# Tuning an antibody against an acyl carrier protein

The target is an acyl carrier protein from Comamonadaceae.

Target sequence: MSHPQLPTIQRIISESLLIPADRIALENPIAGLHNIDSLSFEMIIVAMEAESGKSIEPENLMPLKTVGDLADLLNKLKQTS

Starting antibody Fv, numbered sequentially along each chain: VH: QVQLVQSGAEVKKPGSSVKVSCKASGGISGTIIISWVRQAPGQGLEWMGWIDIEDGVTNYAQKFQGRVIITADESSNTAYMELNSLKSEDTAVYYCAKIMPLDEEYNTGIGPAVIDIWGQGTMVTVSS VL: DIVLTQTPLSLPVSLGDQASISCRSSQSHGLLKPLTLLHWYLQKPGQSPKLLIYKVSDRYSGVPDRFSGSGSGTDFTLKISRVEAEDLGVYFCSQSQLFFRFTFGAGTKLELK

Folding the sequences together gives this model.
């Protein structure tokens, strides 16, 4: 089953980390993504904020492990007004 | 309780490669994440990268990206660090060390951590 | 990347002296700063580093209470209330960043006068 935010999160990660979008899967651990560090992760978070129009608080980042978790967070942000 | 034992000292020529092993033993419970840190003679400590022995996920310091390869053999609880294209400035003691995550509630790859247990070190000498 | 600046680089003492070592982090404020913490290590001559203090002020198991850590923001301090011979060596501060990435200070050598 595909995730509704998969294409969007793939684009965001691909642009922030400079890796091909088709190499990014929901099961990938964030910590293992090529070029991931504190700065590039902040770039991903800023892009997600711009995409959703919502702020992301640090406590929302604590439970994240996979790309799928990022996609879920983005989906949740888009569902609130 | 967890102990890290490293392979012995090596003497290498410039342009060659070295592969150092690190075996974890003792009261191992759950995932072991092994970091590599080096120390040139009379110098400070320099973090190189880590590996999660269970799933093979790696993360590298930018300075070493493309030159270092960290691998693991889960069945033997052993991590390896291979450094390629050696130069004289790579002469150092190479330590393996265990990462202890400090965000126990979530157990994520994002939260804070500390290095708590160190191996005995492996001297690698690169001389022409 | 974060730069950790330790002062002094060398600290000559007599046994029984108080000692104070500073570590200043270049880390700017950011969204993810609460996810990073500062630690202290001692490397005795000929030995591997050993953890002393983690999470700014928590003593690791077996570390005597004459060692204390403090600080906030970008400025951190390790204090030894009465230096003993076994305390001699090089002290490193270290800061963990996201994804278990680490930076170390250059070290402070605690040595006899």
């Amino acid at each position: 089953m595909s995730h509704p935010q998969l294409p969007t999160i793939q684009r965001i990660i691909s642009e922030s980390l400079l890796i091909p979008a088709d190499r990014i899967a929901l099961e990938n651990p964030i910590a293992g993504l090529h070029n991931i560090d504190s700065l590039s992760f902040e770039m991903i978070i800023v892009a997600m904020e711009a995409e959703s129009g919502k702020s992301i608080e640090p406590e929302n980042l604590m439970p994240l492990k996979t790309v799928g978790d990022l996609a879920d967070l983005l989906n949740k942000l888009k569902q609130t007004s | 309780q967890v102990q890290l034992v490293q392979s012995g000292a090596e003497v290498k020529k410039p342009g060659s490669s070295v592969k150092v092993s690190c075996k974890a033993s003792g009261g191992i419970s759950g995932t072991i994440i092994i970091s590599w840190v080096r120390q040139a003679p009379g110098q400070g400590l320099e973090w190189m990268g880590w590996i999660d022995i269970e799933d093979g996920v790696t993360n590298y310091a930018q300075k070493f990206q493309g030159r270092v390869i960290i691998t693991a053999d889960e069945s033997s609880n052993t991590a390896y660090m291979e450094l390629n294209s050696l130069k004289s400035e790579d002469t150092a003691v190479y330590y393996c060390a265990k990462i202890m995550p400090l965000d126990e509630e979530y157990n994520t790859g994002i939260g804070p951590a500390v290095i708590d247990i160190w191996g005995q070190g492996t001297m690698v000498t690169v001389s022409s | 990347d974060i730069v950790l600046t330790q002062t002094p680089l060398s600290l000559p003492v007599s046994l029984g002296d108080q000692a104070s070592i500073s570590c200043r982090s270049s880390q700017s404020h950011g969204l993810l700063k609460p996810l990073t913490l500062l630690h202290w290590y001692l490397q005795k001559p000929g030995q591997s580093p050993k953890l002393l203090i983690y999470k700014v002020s928590d003593r690791y198991s077996g570390v005597p209470d004459r060692f204390s850590g403090s600080g906030s923001g970008t400025d951190f301090t390790l204090k030894i209330s009465r230096v003993e011979a076994e305390d001699l060596g090089v002290y490193f501060c270290s800061q963990s960043q996201l994804f278990f990435r680490f930076t170390f200070g250059a070290g402070t050598k605690l040595e006899l006068k």

All structures here are computer models, and every binding outcome is a prediction drawn from them, not a measurement.

## Trial 1: CDR-H3 and CDR-L1

Say we engineer heavy-chain p.Asp103Arg and light-chain p.Leu31Pro into the starting design, our first parent. Gain, loss, or no real change in binding?

Prediction: Loss. Light-chain Leu31 rests against target Ile45 and Pro58, whereas proline only grazes Glu42 and Pro58. Heavy-chain 103 skims target Met62 either way. Lost hydrophobic contact is a plausible cause, though the swaps are not separated. The parent stays.

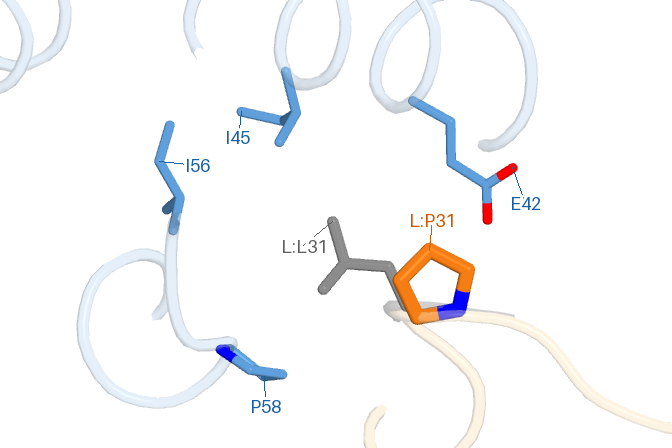
Light-chain p.Leu31Pro near target Glu42, Ile45 and Pro58, with the old side chain gray, the new one orange and target residues blue. Only one of the repeated predictions is pictured each time, with dashes for its possible hydrogen bonds; only those that persist from model to model count as bonds in the text.

## Trial 2: CDR-H3 and CDR-L1

Is heavy-chain p.Asp103Asn with light-chain p.Leu37Met favourable or unfavourable for binding?

Prediction: Favourable. Heavy-chain 103 sheds its charge but still only brushes target Met62, and light-chain 37 makes no lasting contact. Heavy-chain Ile110 newly meets target Leu61, but the swapped residues' own contacts don't explain the gain. Both swaps enter the parent.

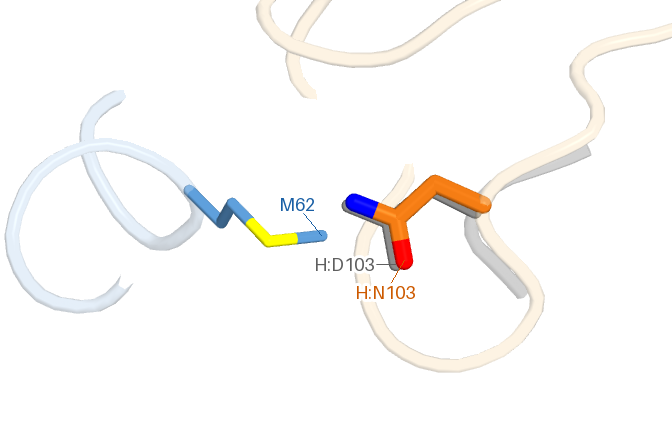
Heavy-chain p.Asp103Asn beside target Met62.

## Trial 3: CDR-H2 and CDR-L3

After heavy-chain p.Val57Leu and light-chain p.Phe99Trp, does the antibody bind more or less avidly?

Prediction: Much less avidly, it seems. Light-chain Phe99 nestles among target Ile30, Ala31, Ile36, Asp37 and Phe41. Tryptophan keeps these neighbours and hydrogen-bonds to the Asp37 backbone, while heavy-chain Leu57 adds target Gly32 to its Pro29 contact. The added contacts don't explain the drop, though the larger ring may fit poorly. Neither swap is kept.

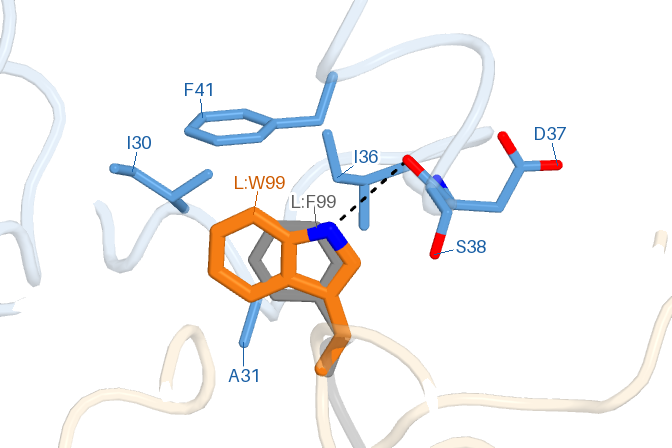
Light-chain p.Phe99Trp among target Ile30, Ala31, Ile36, Asp37 and Phe41.

## Trial 4: CDR-L1

Should light-chain p.Leu31Arg with p.Leu35Phe be considered a gain-of-binding variant?

Prediction: Yes, it gains binding. Light-chain Arg31 keeps leucine's contact with target Ile45, forms salt bridges with Glu42 and Glu49, and hydrogen-bonds to the Ile56 backbone. Arginine's long stem and charged tip suit a helix that mixes oily and acidic residues. Light-chain Phe35 covers target Leu61 as well as Met62. Either swap could drive the gain, and both join the parent.

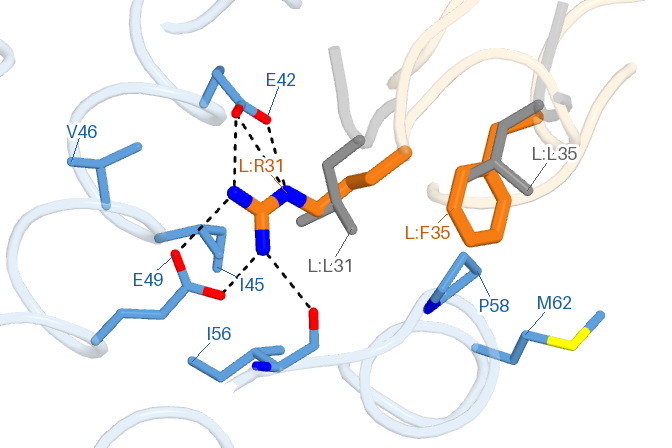
Light-chain p.Leu31Arg and p.Leu35Phe facing target Glu42, Ile45, Glu49, Ile56 and Met62.

## Trial 5: CDR-H2 and CDR-L1

Suppose we introduce heavy-chain p.Asn59Ser and light-chain p.Pro34Ala. Gain, loss, or no real change?

Prediction: Loss. Heavy-chain Asn59 hydrogen-bonds to the backbone of target Ala31, a bond the shorter serine fails to make. Light-chain Ala34 also gives up most of proline's contact with target Pro58. Either retreat could be responsible, and the parent stands.

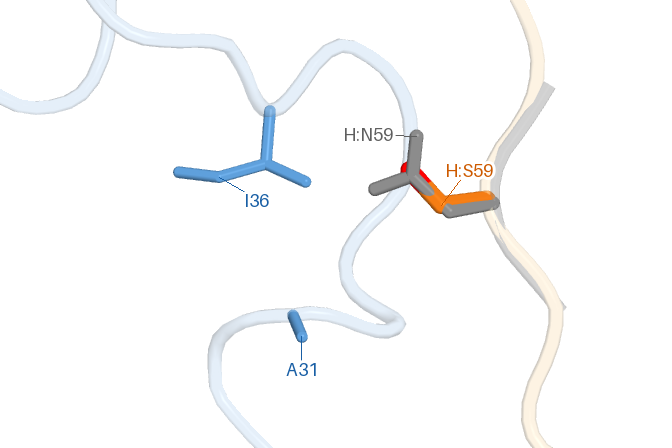
Heavy-chain p.Asn59Ser near target Ala31 and Ile36.

## Trial 6: CDR-L3

Are light-chain p.Leu98Arg and p.Phe99Tyr, together, favourable or unfavourable?

Prediction: Strongly unfavourable. In the parent, both light-chain residues lean on target Phe41. The variant yields no reliable binding arrangement, so its contacts can't be read. A charge and a hydroxyl may be unwelcome on this largely nonpolar patch. Both swaps are dropped.

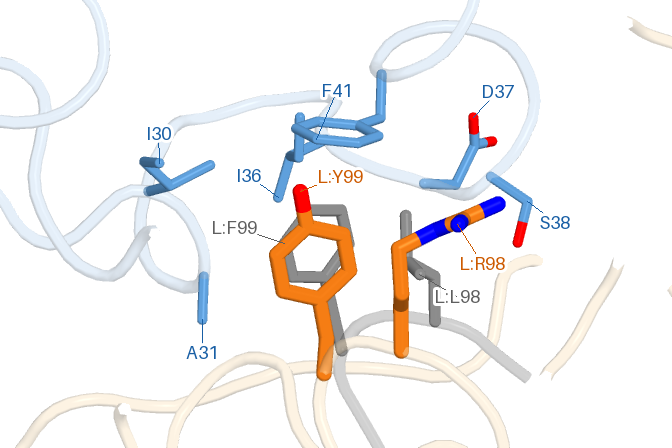
Light-chain p.Leu98Arg and p.Phe99Tyr with target Ile30, Ile36, Ser38 and Phe41.

## Trial 7: CDR-L3

With light-chain p.Phe99Ile alone, is binding more or less avid?

Prediction: Far less avid, it seems. Isoleucine still touches target Ala31, Ile36 and Asp37, but loses Ile30 and Phe41. This lone swap suggests that hydrophobicity is not enough, and that the site needs the reach and flat shape of a phenyl ring. Light-chain Phe99 stays.

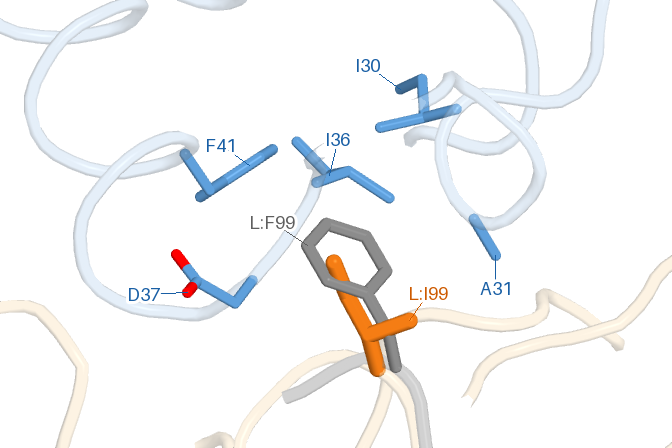
Light-chain p.Phe99Ile among target Ile30, Ala31, Ile36, Asp37 and Phe41.

## Trial 8: CDR-L1 and CDR-L3

Does light-chain p.Arg31His with p.Phe99Tyr count as a gain-of-binding variant?

Prediction: No, it loses binding heavily. Light-chain His31 replaces the salt bridges to target Glu42 and Glu49 with hydrogen bonds and misses the Ile56 backbone. Light-chain Tyr99 has no stable target contact at all, perhaps because its hydroxyl is hard to bury. Both changes could contribute, and neither is kept.

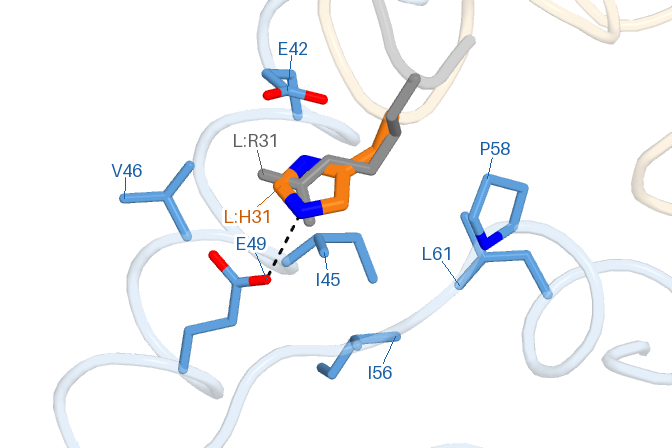
Light-chain p.Arg31His near target Glu42, Ile45, Glu49 and Ile56.

## Trial 9: CDR-H3

Say we build in heavy-chain p.Ile110Thr. Gain, loss, or no real change?

Prediction: No real change. In this parent, isoleucine only brushes target Phe41, Leu61, Met62 and Leu64. Threonine sits against Leu64 and hydrogen-bonds to the Met62 backbone, apparently an even trade of light nonpolar contact for a polar bond. The parent keeps isoleucine.

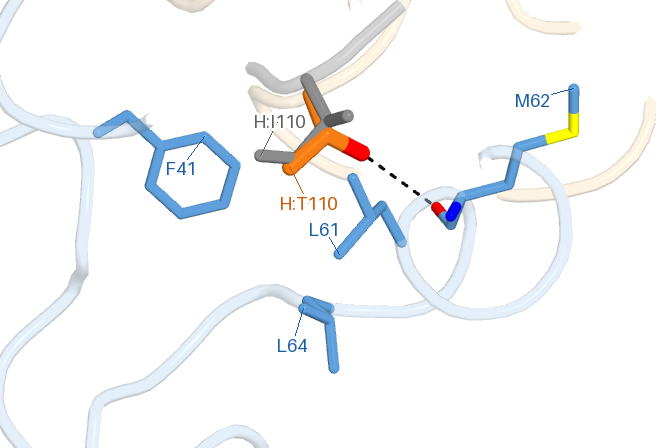
Heavy-chain p.Ile110Thr near target Phe41, Leu61, Met62 and Leu64.

## Trial 10: CDR-H2 and CDR-L2

Is heavy-chain p.Glu54Gly with light-chain p.Val56Ala favourable or unfavourable?

Prediction: Neither; it looks neutral. Neither position engages the target before or after, which probably explains why trimming them matters little. Light-chain Leu32 loses contact with target Phe41 at no evident cost. The parent is unchanged.

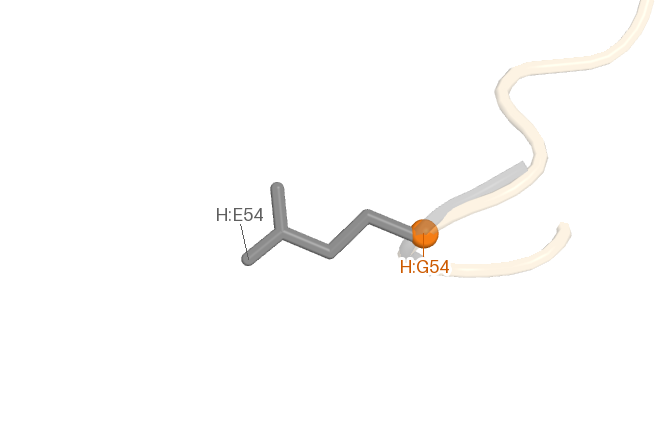
Heavy-chain p.Glu54Gly, with no target residue close enough to draw.

## Trial 11: CDR-H3

After heavy-chain p.Gly109Tyr, does the antibody bind more or less avidly?

Prediction: More avidly, it seems. Glycine offers the target no side chain, while tyrosine reaches Ala31. Nearby, the heavy-chain Asn107 backbone gains a hydrogen bond to target Lys65 and Ile110 settles against Met62, although Thr108 loses its bond to Leu64. Filling empty space, and perhaps steadying the loop, may account for the gain. Tyr109 joins the parent.

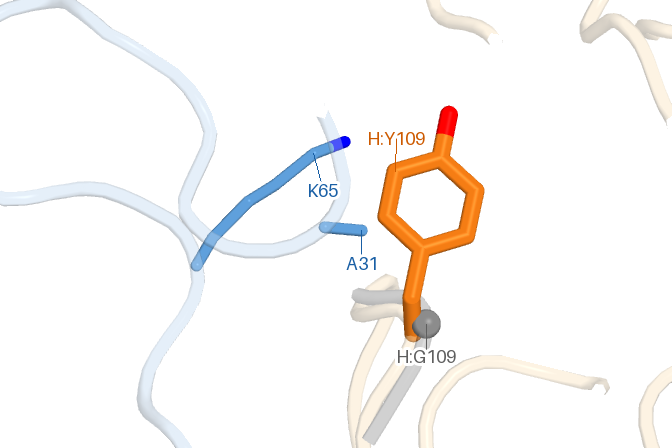
Heavy-chain p.Gly109Tyr with target Ala31 and Lys65.

## Trial 12: CDR-H2

Should heavy-chain p.Val57Ile with p.Asn59Glu be considered a gain-of-binding variant?

Prediction: No, it loses binding. Heavy-chain Ile57 touches target Ala31 as well as Pro29, but Glu59 bonds to the backbone of Gly32 instead of Ala31, and Trp50 loses its Ala31 contact. The pair may disturb a close fit around that alanine. The parent stays.

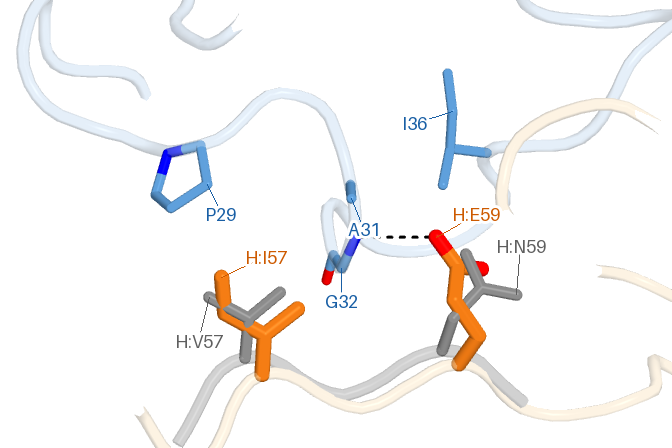
Heavy-chain p.Val57Ile and p.Asn59Glu near target Pro29, Ala31 and Gly32.

## Trial 13: CDR-H3

Suppose we make heavy-chain p.Tyr109Met. Gain, loss, or no real change?

Prediction: No real change. Methionine lies against target Ala31 just as tyrosine does. The position therefore seems to reward a sizeable side chain, without needing a ring or hydroxyl. Tyrosine remains in the parent.

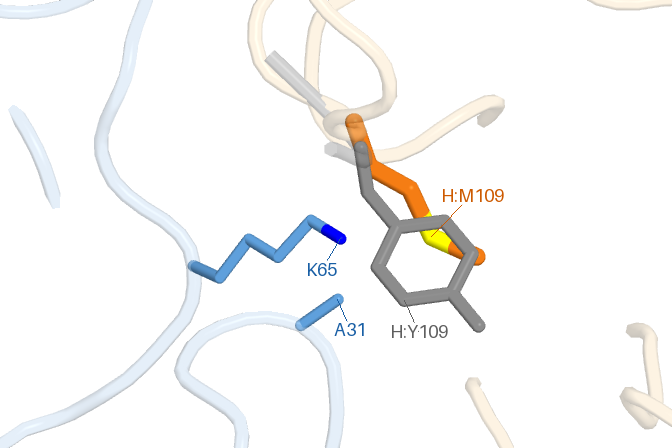
Heavy-chain p.Tyr109Met with target Ala31 and Lys65.

## Trial 14: CDR-H2 and CDR-L1

Are heavy-chain p.Asn59Asp and light-chain p.Leu32Glu jointly favourable or unfavourable?

Prediction: Strongly unfavourable. Heavy-chain Asp59 lacks asparagine's hydrogen-bond donor and loses the bond to target Ala31. Light-chain Leu32 lies across target Ser38, Phe41 and Glu42, whereas glutamate only hydrogen-bonds to Ser38 and may be repelled by Glu42. The blame can't be divided, and both swaps are discarded.

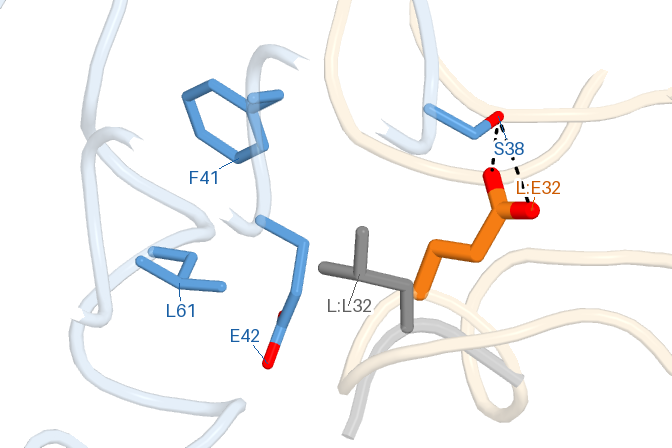
Light-chain p.Leu32Glu near target Ser38, Phe41 and Glu42.

## Trial 15: CDR-L1

After light-chain p.Lys33Ser and p.Met37Ser, is binding more or less avid?

Prediction: Apparently neither; binding looks unchanged. Neither position holds on to the target, with the long side chains or with serine. Light-chain Met37, adopted in trial 2, thus seems dispensable here, though the parent keeps it and Lys33.

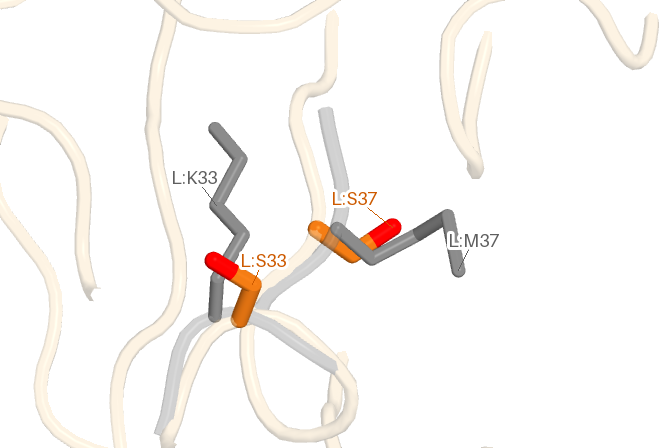
Light-chain p.Lys33Ser and p.Met37Ser, with no target residue near enough to show.

## Trial 16: CDR-H3

Is heavy-chain p.Tyr106Glu a gain-of-binding variant?

Prediction: No, it is neutral. Tyrosine covers target Met62 and Pro63, and glutamate lets go of both. Neighbouring heavy-chain Glu105 takes over those contacts, which may offset the loss, even as Thr108 releases the Met62 backbone and Lys65. The parent retains Tyr106.

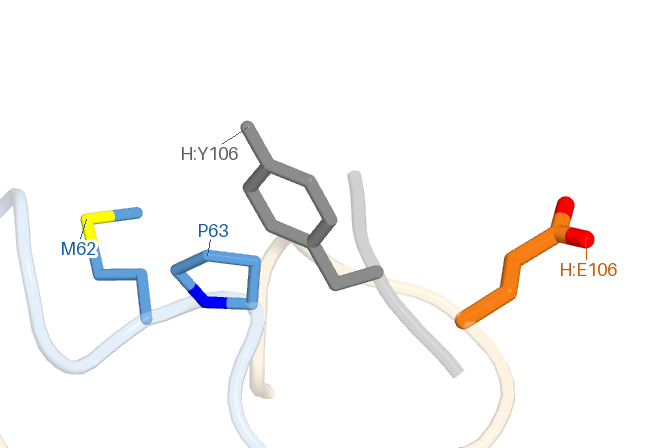
Heavy-chain p.Tyr106Glu near target Met62 and Pro63.

## Trial 17: CDR-H3 and CDR-L3

Say we engineer in heavy-chain p.Asn103Asp and light-chain p.Leu98Pro. Gain, loss, or no real change?

Prediction: No real change. Heavy-chain 103, back to its starting aspartate, still just skims target Met62. Light-chain Pro98 gives up leucine's contact with target Phe41 and only grazes Ser38. Unless their effects cancel, neither swap matters much. The parent stands.

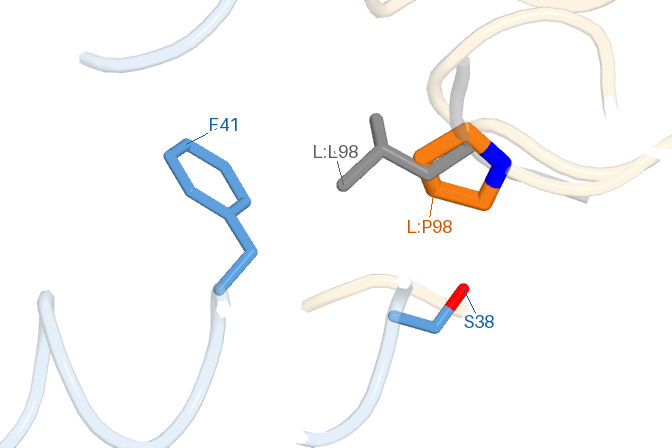
Light-chain p.Leu98Pro near target Ser38 and Phe41.

## Trial 18: CDR-H1 and CDR-L3

Is heavy-chain p.Ile28Thr with light-chain p.Leu98Pro favourable or unfavourable?

Prediction: Neither; it looks neutral. Heavy-chain 28 has no persistent target contact in either form, and light-chain Pro98 again lets go of target Phe41. Seeing this with a different partner swap suggests that Leu98's contact is expendable. Neither swap is adopted.

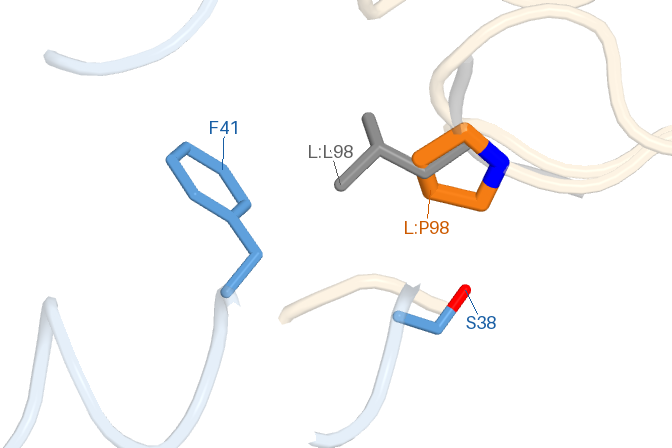
Light-chain p.Leu98Pro beside target Ser38 and Phe41.

## What this target wants

The best design comes from trial 11 and is predicted to bind far better than the start, with a confidently modelled interface. It carries heavy-chain p.Asp103Asn and p.Gly109Tyr, plus light-chain p.Leu31Arg, p.Leu35Phe and p.Leu37Met.

Final sequence: VH: QVQLVQSGAEVKKPGSSVKVSCKASGGISGTIIISWVRQAPGQGLEWMGWIDIEDGVTNYAQKFQGRVIITADESSNTAYMELNSLKSEDTAVYYCAKIMPLNEEYNTYIGPAVIDIWGQGTMVTVSS VL: DIVLTQTPLSLPVSLGDQASISCRSSQSHGRLKPFTMLHWYLQKPGQSPKLLIYKVSDRYSGVPDRFSGSGSGTDFTLKISRVEAEDLGVYFCSQSQLFFRFTFGAGTKLELK

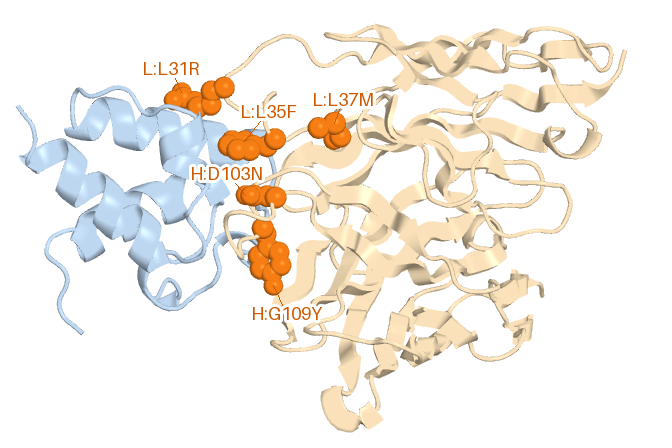
The final complex, with the target pale blue, the binder pale orange and side chains that differ from the start as orange spheres.

On the light chain, the predictions favour phenylalanine at 99, against target Ile30 and Phe41. Every variant replacing it fares far worse, although only isoleucine is tested alone. Paired swaps also support arginine at light-chain 31 for target Glu42 and Glu49, with nonpolar Leu32, Pro34 and Phe35 covering target Phe41, Pro58, Leu61 and Met62.

On the heavy chain, they favour tyrosine or methionine at 109, beside target Ala31. Asparagine at 59, bonding to that alanine's backbone, also looks preferable, though it is only ever replaced alongside another swap. Heavy-chain 106 and 110 and light-chain 98 tolerate the neutral swaps described above.

The models argue against replacing light-chain Phe99, placing acid at light-chain 32 near target Glu42, or disrupting the hydrogen bond to target Ala31.